Student: The target is an F-box associated domain-containing protein from Caenorhabditis remanei: MLFDLQLEFEKLTISLNSKSDKFLFNQISNKFGLVEDLRISPSWHPGFSPVFTSWPQKIIIMNSAWFTLESLLACPCTRIKLGCSPLGDKDVDEILQKWKAGGFPYLEYLFVEGESISNRWNRWMVIQTDDVSKKATIHTDYKRIEISVTPFD

The starting nanobody is: QVQLVESGGGSVQAGGSLRLSCAASGVEGDFPRMGWFRQAPGKQREFVAAIYSDGITKYYADSVKGRFTITRDNAKNTMYLQMDSLKPEDTAVYYCNAIDWFSWRDTGDYWGQGTQVTVSS

Here is the predicted structure of the unmutated complex.
């Protein structure tokens, strides 16, 4: 494995497709703060519920069937990509409402793709926080929502 | 510059088979996800199939499940769609799609120009 107590990693890709991978994930999850860009491969063993005890700056979960709305609400990552997500439009709306109210202070980018996201080809909108400190561009396309946060100019 | 080039389209009779290929170039490493979409005249583009870089995780639209098989060869950066038991409703332009999930600078979808598949009754 690539982890070392004193190492700093720009990018780390891990798999969750076996019991040994689950054990390894649990052993190293407290060191994800050393990782700038954590990438979790699409293969994972059904019934495995990974638990994060620390977070990278950026996270990509290619098959995020196990990554719940509760997990996303607790995620302090600046950039998040979730593929094969169980999240639907209502879940994303809840995230956006909390963001508008000042939640997710570090969030810069959120991408969610999944079967429960409505298919809205190439639609754009802009929203802002209630205190008017940030704005976000929302782009929808086939079964995906992409949210890009920018400060006001 | 990333380019996706489809090939293998054509005309067949209902019940026939075709094999589409999509070759990717101008990218470092493997795309995390590649897939096929199709668009019939006057209709929205629709999902057909997707495959992840592990070569094992695959998804199919219900309309093609059991008839189409998606595979990929990461060494060649090429994805394939084997289309068996073709029906007239499979007539469409088929587009290769890839998403570079690992790049935060260039986060858009990449699309090929499409290849025509025509299935005659």
């Amino acid at each position: 494995m690539l982890f070392d107590l004193q190492l700093e990693f720009e990018k780390l890709t891990i798999s969750l497709n076996s019991k040994s991978d689950k054990f390894l994930f649990n052993q190293i999850s407290n060191k994800f703060g050393l990782v700038e860009d954590l990438r979790i491969s699409p293969s994972w063993h059904p019934g495995f519920s990974p638990v994060f005890t620390s977070w990278p700056q950026k996270i990509i979960i290619m098959n995020s069937a196990w990554f719940t709305l509760e997990s996303l609400l607790a995620c302090p990552c600046t950039r998040i990509k979730l593929g094969c997500s169980p999240l639907g439009d209502k879940d994303v709306d809840e995230i956006l409402q909390k963001w508008k109210a000042g939640g997710f202070p570090y969030l810069e980018y959120l991408f969610v793709e999944g079967e429960s996201i409505s298919n809205r080809w190439n639609r754009w909108m802009v929203i802002q926080t209630d205190d008017v400190s940030k704005k976000a561009t929302i782009h929808t396309d086939y079964k995906r929502i992409e949210i890009s946060v920018t400060p006001f100019d | 510059q990333v380019q996706l080039v489809e090939s293998g389209g054509g005309s067949v009779q209902a019940g026939g088979s075709l094999r589409l290929s999509c070759a990717a170039s101008g990218v470092e490493g493997d795309f995390p996800r590649m897939g096929w979409f199709r668009q019939a005249p006057g209709k929205q583009r629709e999902f057909v199939a997707a495959i992840y870089s592990d070569g094992i995780t695959k998804y199919y639209a219900d309309s093609v499940k059991g008839r189409f098989t998606i595979t990929r060869d990461n060494a060649k950066n090429t994805m394939y769609l084997q289309m068996d038991s073709l029906k007239p409703e499979d007539t469409a332009v088929y587009y290769c799609n890839a998403i570079d999930w690992f790049s935060w600078r260039d986060t858009g979808d990449y699309w090929g120009q499409g290849t025509q598949v025509t299935v005659s009754s």

How does it sit?

Tutor: It lies across the target's strands. In CDR3, Trp101 covers a patch around target Ile60, Met62 and Phe111, while Trp104 reaches target Asp37. Binder Arg33 and Asp109 form salt bridges with target Glu113 and Arg144, respectively, and the framework meets target Trp121 and Tyr142. Numbering is sequential along each chain. All structures and outcomes here are computed predictions, with no binding measurements behind them.

Student: What happens with leucine in place of Trp101 and glycine in place of Phe102?

Tutor: This variant is superior by the score and becomes the baseline. Leu101 keeps target Met62, Lys81 and Phe111, while Gly102 gives up the ring's contacts with target Arg39, Ile60 and Met62. The pose shifts, and binder Ile99 meets target Phe111. Less bulk may let the loop settle, though neither edit can be credited alone.

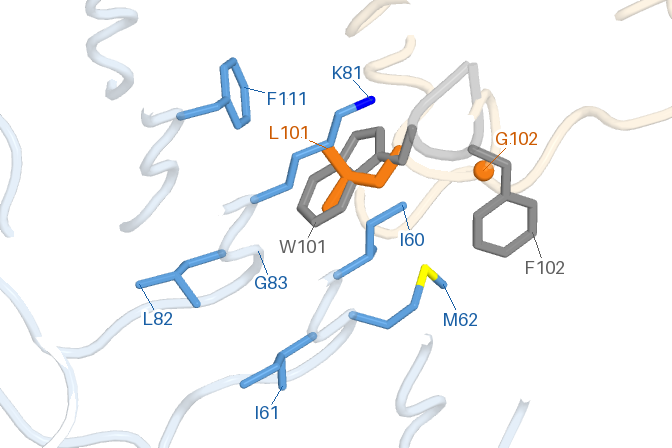
Leucine in place of Trp101 and glycine in place of Phe102 (old side chains gray, new orange), near target Met62, Lys81 and Phe111 (blue). The close-ups each come from a single predicted structure, whose polar contacts are dashed; the text counts only contacts that most of the models share.

Student: And tyrosine in place of Ile99, in CDR3?

Tutor: That is a predicted loss, so isoleucine stays. Tyrosine still meets target Phe111 but trades Glu113 for Arg144, against which binder Asp109 stops packing. The larger ring may crowd that pairing.

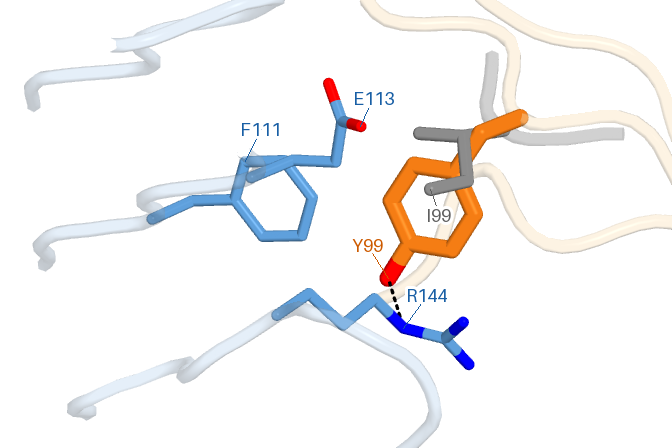
Tyrosine in place of Ile99, with target Phe111, Glu113 and Arg144.

Student: What about glycine in place of Ser53, in CDR2?

Tutor: It is predicted to be neutral, and the baseline keeps serine. Serine only grazes target Pro42 and glycine has no lasting contact, so little seems at stake.

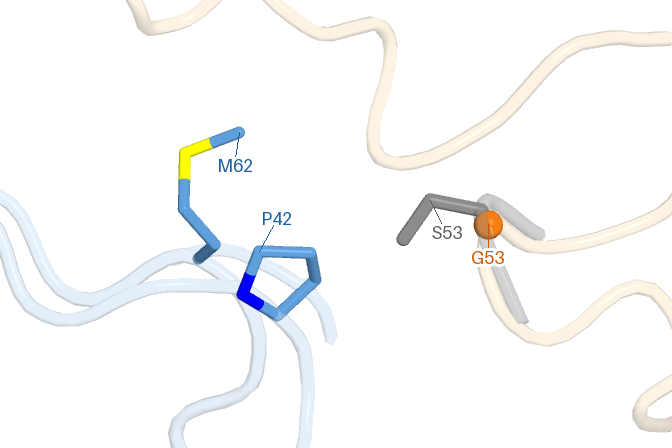
Glycine in place of Ser53, near target Pro42 and Met62.

Student: How does glutamate in place of Asp109 fare?

Tutor: It is inferior by the score and is dropped. Either acid at this CDR3 position pairs with target Arg144 and sits near the like charge of target Asp141. The contacts do not explain the difference.

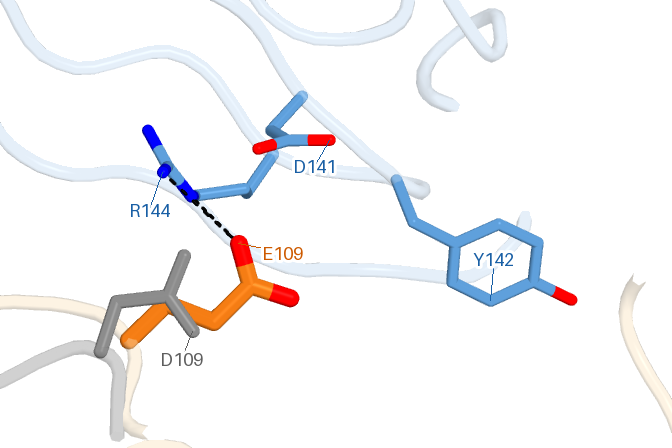
Glutamate in place of Asp109, beside target Asp141 and Arg144.

Student: Suppose CDR3 takes proline in place of Asp106 and isoleucine in place of Thr107?

Tutor: The variant is expected to be a weaker binder, so the baseline stands. Thr107 hydrogen-bonds to target Lys81 and rests against Phe111, whereas both new residues merely brush target Glu146. Losing the hydroxyl or stiffening the loop could be responsible.

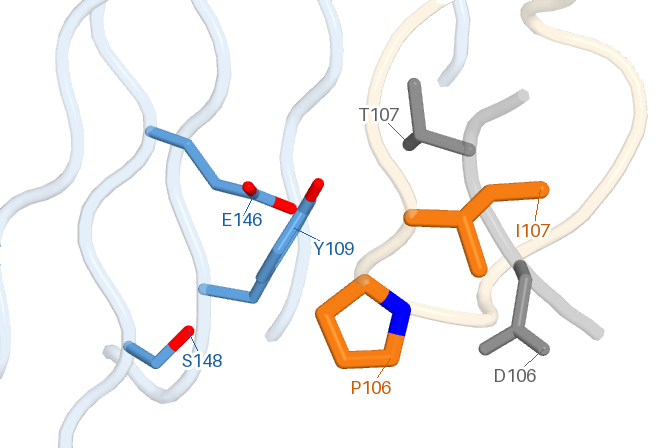
Proline in place of Asp106 and isoleucine in place of Thr107, with the old binder overlaid on the new pose near target Tyr109 and Glu146.

Student: What does alanine in place of Arg33 do, in CDR1?

Tutor: It brings a large predicted loss and is discarded. Arginine forms a salt bridge with target Glu113 and lies against Tyr142; with alanine, the model cannot place the nanobody reliably. That suggests the long, positive side chain is an anchor.

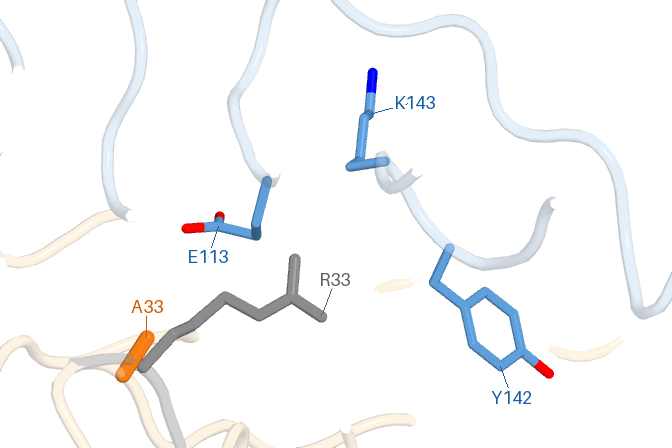
Alanine in place of Arg33, with target Glu113 and Tyr142.

Student: And tryptophan in place of Tyr52, with tyrosine in place of Trp104?

Tutor: The pair is predicted to be deleterious, and neither is kept. In CDR2, Trp52 retains the hydrogen bond to target Glu113 and adds contacts with Gly114, Glu115 and Lys143. Tyr104 loses target Lys11, Leu38 and Arg39 while finding Lys58 and Arg79. Either edit could be at fault, and new contacts evidently do not guarantee a gain.

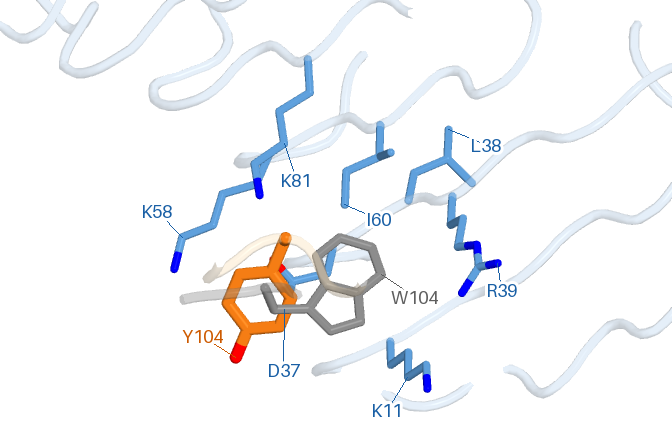
Tyrosine in place of Trp104, among target Lys11, Asp37, Arg39 and Ile60.

Student: What of serine in place of both Asp30 and Tyr52?

Tutor: That variant is far less likely to bind, by the model, and is set aside. In the baseline, Asp30 of CDR1 pairs with target Arg39, while Tyr52 engages target Cys84 and Glu113. With the serines, no dependable pose emerges, perhaps for want of the charge, the ring or both.

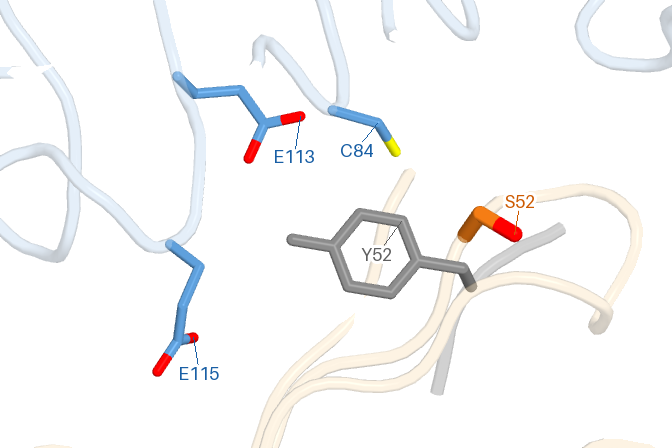
Serine in place of Tyr52, near target Cys84, Glu113 and Glu115.

Student: How about glutamine in place of Pro32 and arginine in place of Ile56?

Tutor: Together they give a predicted gain and form the new baseline. In CDR1, Gln32 keeps proline's contact with target Met62 and adds a hydrogen bond to its backbone, which proline cannot donate. Position 56, in CDR2, has no persistent contact either way. The new bond is a plausible cause, but the edits are not separated.

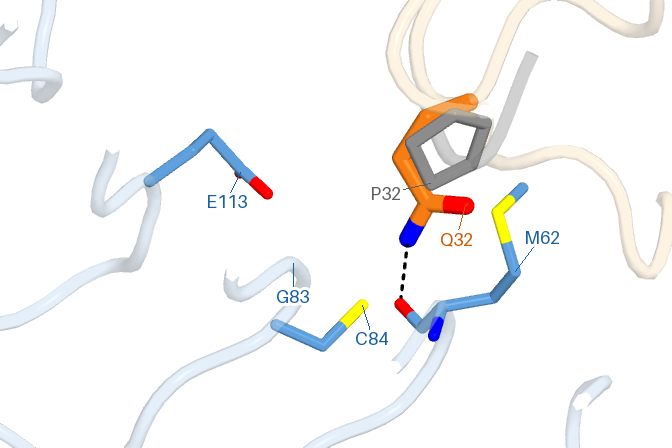
Glutamine in place of Pro32, with target Met62, Gly83 and Cys84.

Student: What follows from tryptophan in place of Tyr59 and lysine in place of Trp104?

Tutor: The result is far inferior by the score, leaving the baseline unchanged. Tyr59 of CDR2 leans on target Glu115, and Trp104 spreads over target Lys11, Asp37, Leu38, Arg39 and Ile60. The variant's placement is too uncertain to read. Lysine may suit that partly positive patch poorly, though the other edit could contribute.

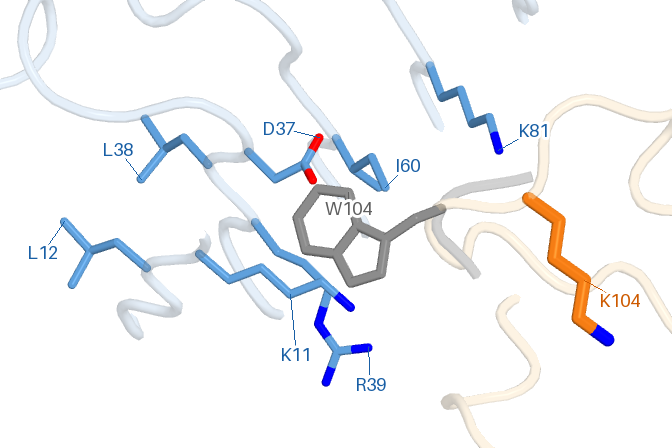
Lysine in place of Trp104, among target Lys11, Asp37, Arg39 and Ile60.

Student: And tyrosine in place of Gln32?

Tutor: This is expected to be a stronger binder, and it becomes the baseline. Tyrosine keeps target Met62, extends over Gly83 and Glu113, and exchanges the old hydrogen bond for bonds to Glu113 and the Cys84 backbone. A ring with a polar tip seems to suit this mixed surface.

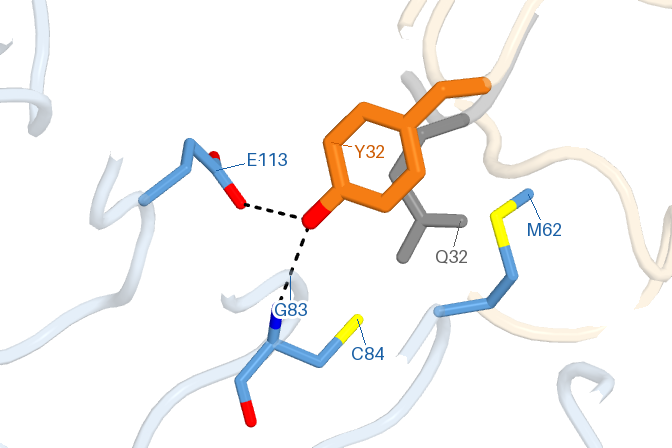
Tyrosine in place of Gln32, with target Met62, Gly83, Cys84 and Glu113.

Student: What about glutamine in place of Tyr32, with proline in place of Asp106?

Tutor: The predicted loss is large, so neither carries forward. Gln32 gives up target Gly83, Cys84 and Glu113, proline removes the salt bridge Asp106 now makes with target Arg79, and the pose moves. Undoing the tyrosine probably accounts for some of this, and proline may add to it.

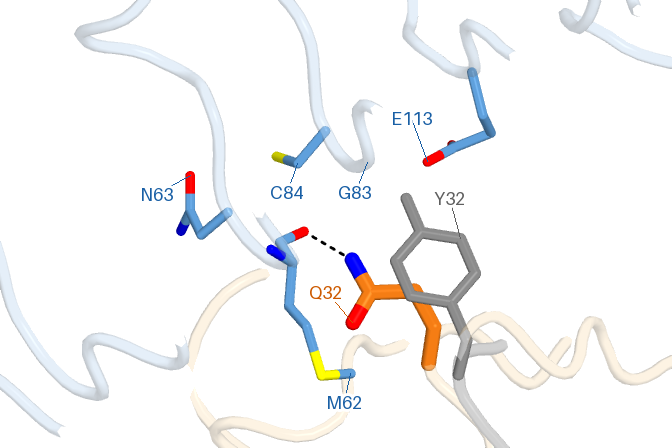
Glutamine in place of Tyr32, near target Met62, Cys84 and Glu113.

Student: Suppose we have lysine in place of Arg33 and threonine in place of Gly102?

Tutor: Binding is less likely, by the model, and the baseline holds. Lysine preserves the bridge to target Glu113, and threonine gains target Arg39, but binder Thr107 loses target Tyr109 and Phe111. Arginine's shape or glycine's flexibility may matter; this variant cannot say which.

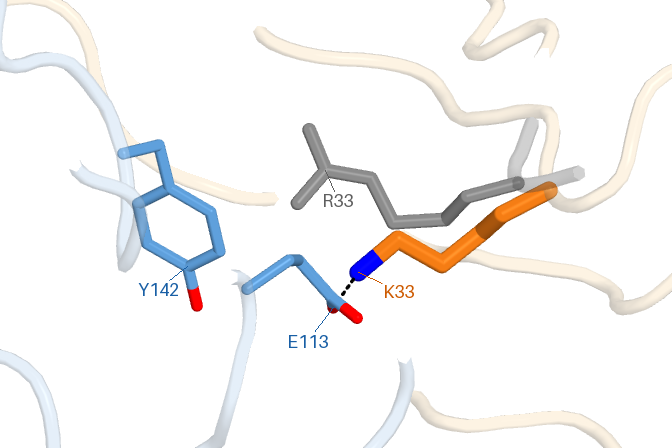
Lysine in place of Arg33, beside target Glu113 and Tyr142.

Student: And glutamine in place of Tyr32, with valine in place of Thr107?

Tutor: That combination is inferior by the score and is not retained. Valine lacks threonine's hydroxyl but still meets target Tyr109 and Phe111, adding Lys81. Gln32 again forfeits target Cys84 and Glu113, which could explain the loss without valine being harmful.

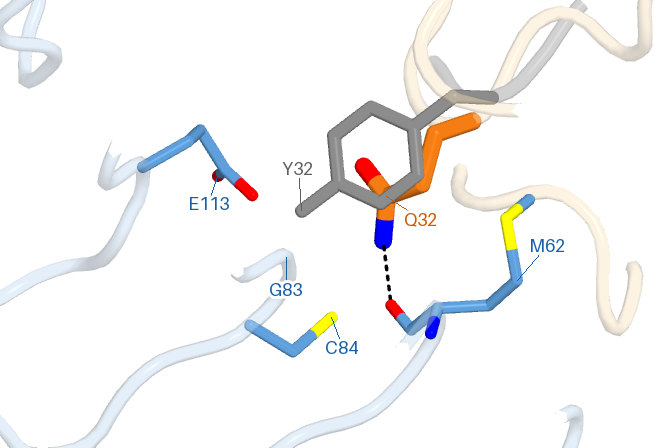
Glutamine in place of Tyr32, with target Met62, Gly83, Cys84 and Glu113.

Student: How do phenylalanine in place of Leu101 and glutamate in place of Asp106 fare?

Tutor: They are predicted to be deleterious together, so both are dropped. Phe101 adds target Ile60, Leu82 and Gly83, much like the original tryptophan, while Glu106 only skims target Arg79, losing the salt bridge. Either the bulk or the lost pairing may be the cost.

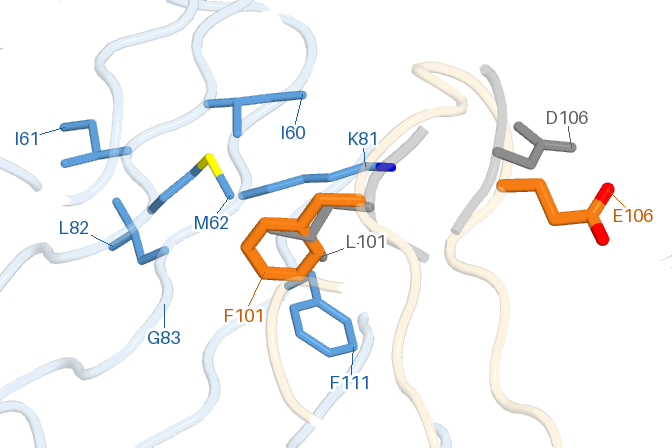
Phenylalanine in place of Leu101 and glutamate in place of Asp106, with target Ile60, Met62, Lys81 and Phe111.

Student: What does proline in place of Leu101 do?

Tutor: It is expected to make a much weaker binder, so leucine stays. Leucine nestles against target Met62, Lys81 and Phe111, whereas proline scarcely reaches that patch, and binder Thr107 loses target Tyr109 and Phe111. Proline probably fills too little space and constrains the loop.

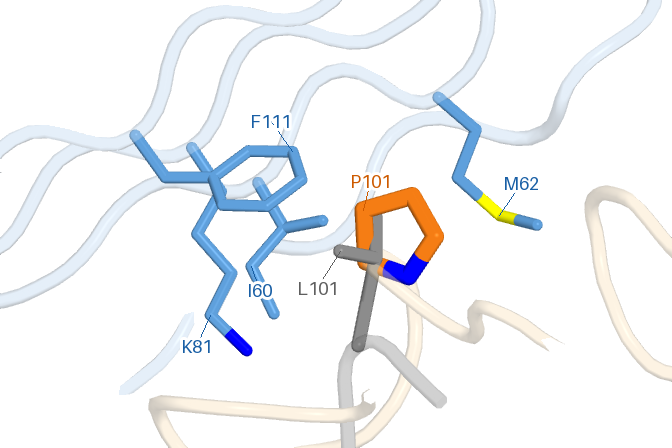
Proline in place of Leu101, near target Met62, Lys81 and Phe111.

Student: Which design is best overall?

Tutor: The baseline carrying Tyr32, Arg56, Leu101 and Gly102 is far superior to the start by the score, with a confidently predicted interface. Its sequence is: QVQLVESGGGSVQAGGSLRLSCAASGVEGDFYRMGWFRQAPGKQREFVAAIYSDGRTKYYADSVKGRFTITRDNAKNTMYLQMDSLKPEDTAVYYCNAIDLGSWRDTGDYWGQGTQVTVSS

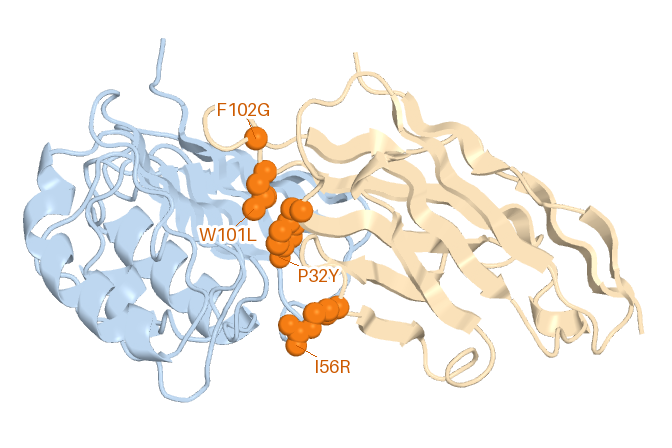
The final complex, with the target pale blue, the binder pale orange and side chains that differ from the start as orange spheres.

Student: So what does this target want from a binder?

Tutor: The predictions favor surrounding target Glu113 with a positive arginine at binder position 33 and hydrogen-bonding tyrosines at 32 and 52. Around target Phe111, they favor medium-sized aliphatic side chains, Ile99 and Leu101, followed by a flexible Gly102. The preferred CDR3 also keeps a broad Trp104 by target Asp37, a hydroxyl-bearing Thr107 by target Tyr109, and short acids at 106 and 109 facing target Arg79 and Arg144. Framework Phe37, Arg45 and Phe47 cover target Trp121 and Tyr142, though they are never varied.

Single edits support the choices at binder positions 32, 33, 99, 101 and 109; the others rest on paired edits. The predictions argue against alanine at 33, tyrosine at 99, proline at 101 and a longer acid at 109, and more tentatively against proline at 106 or removing the rings at 52 and 104.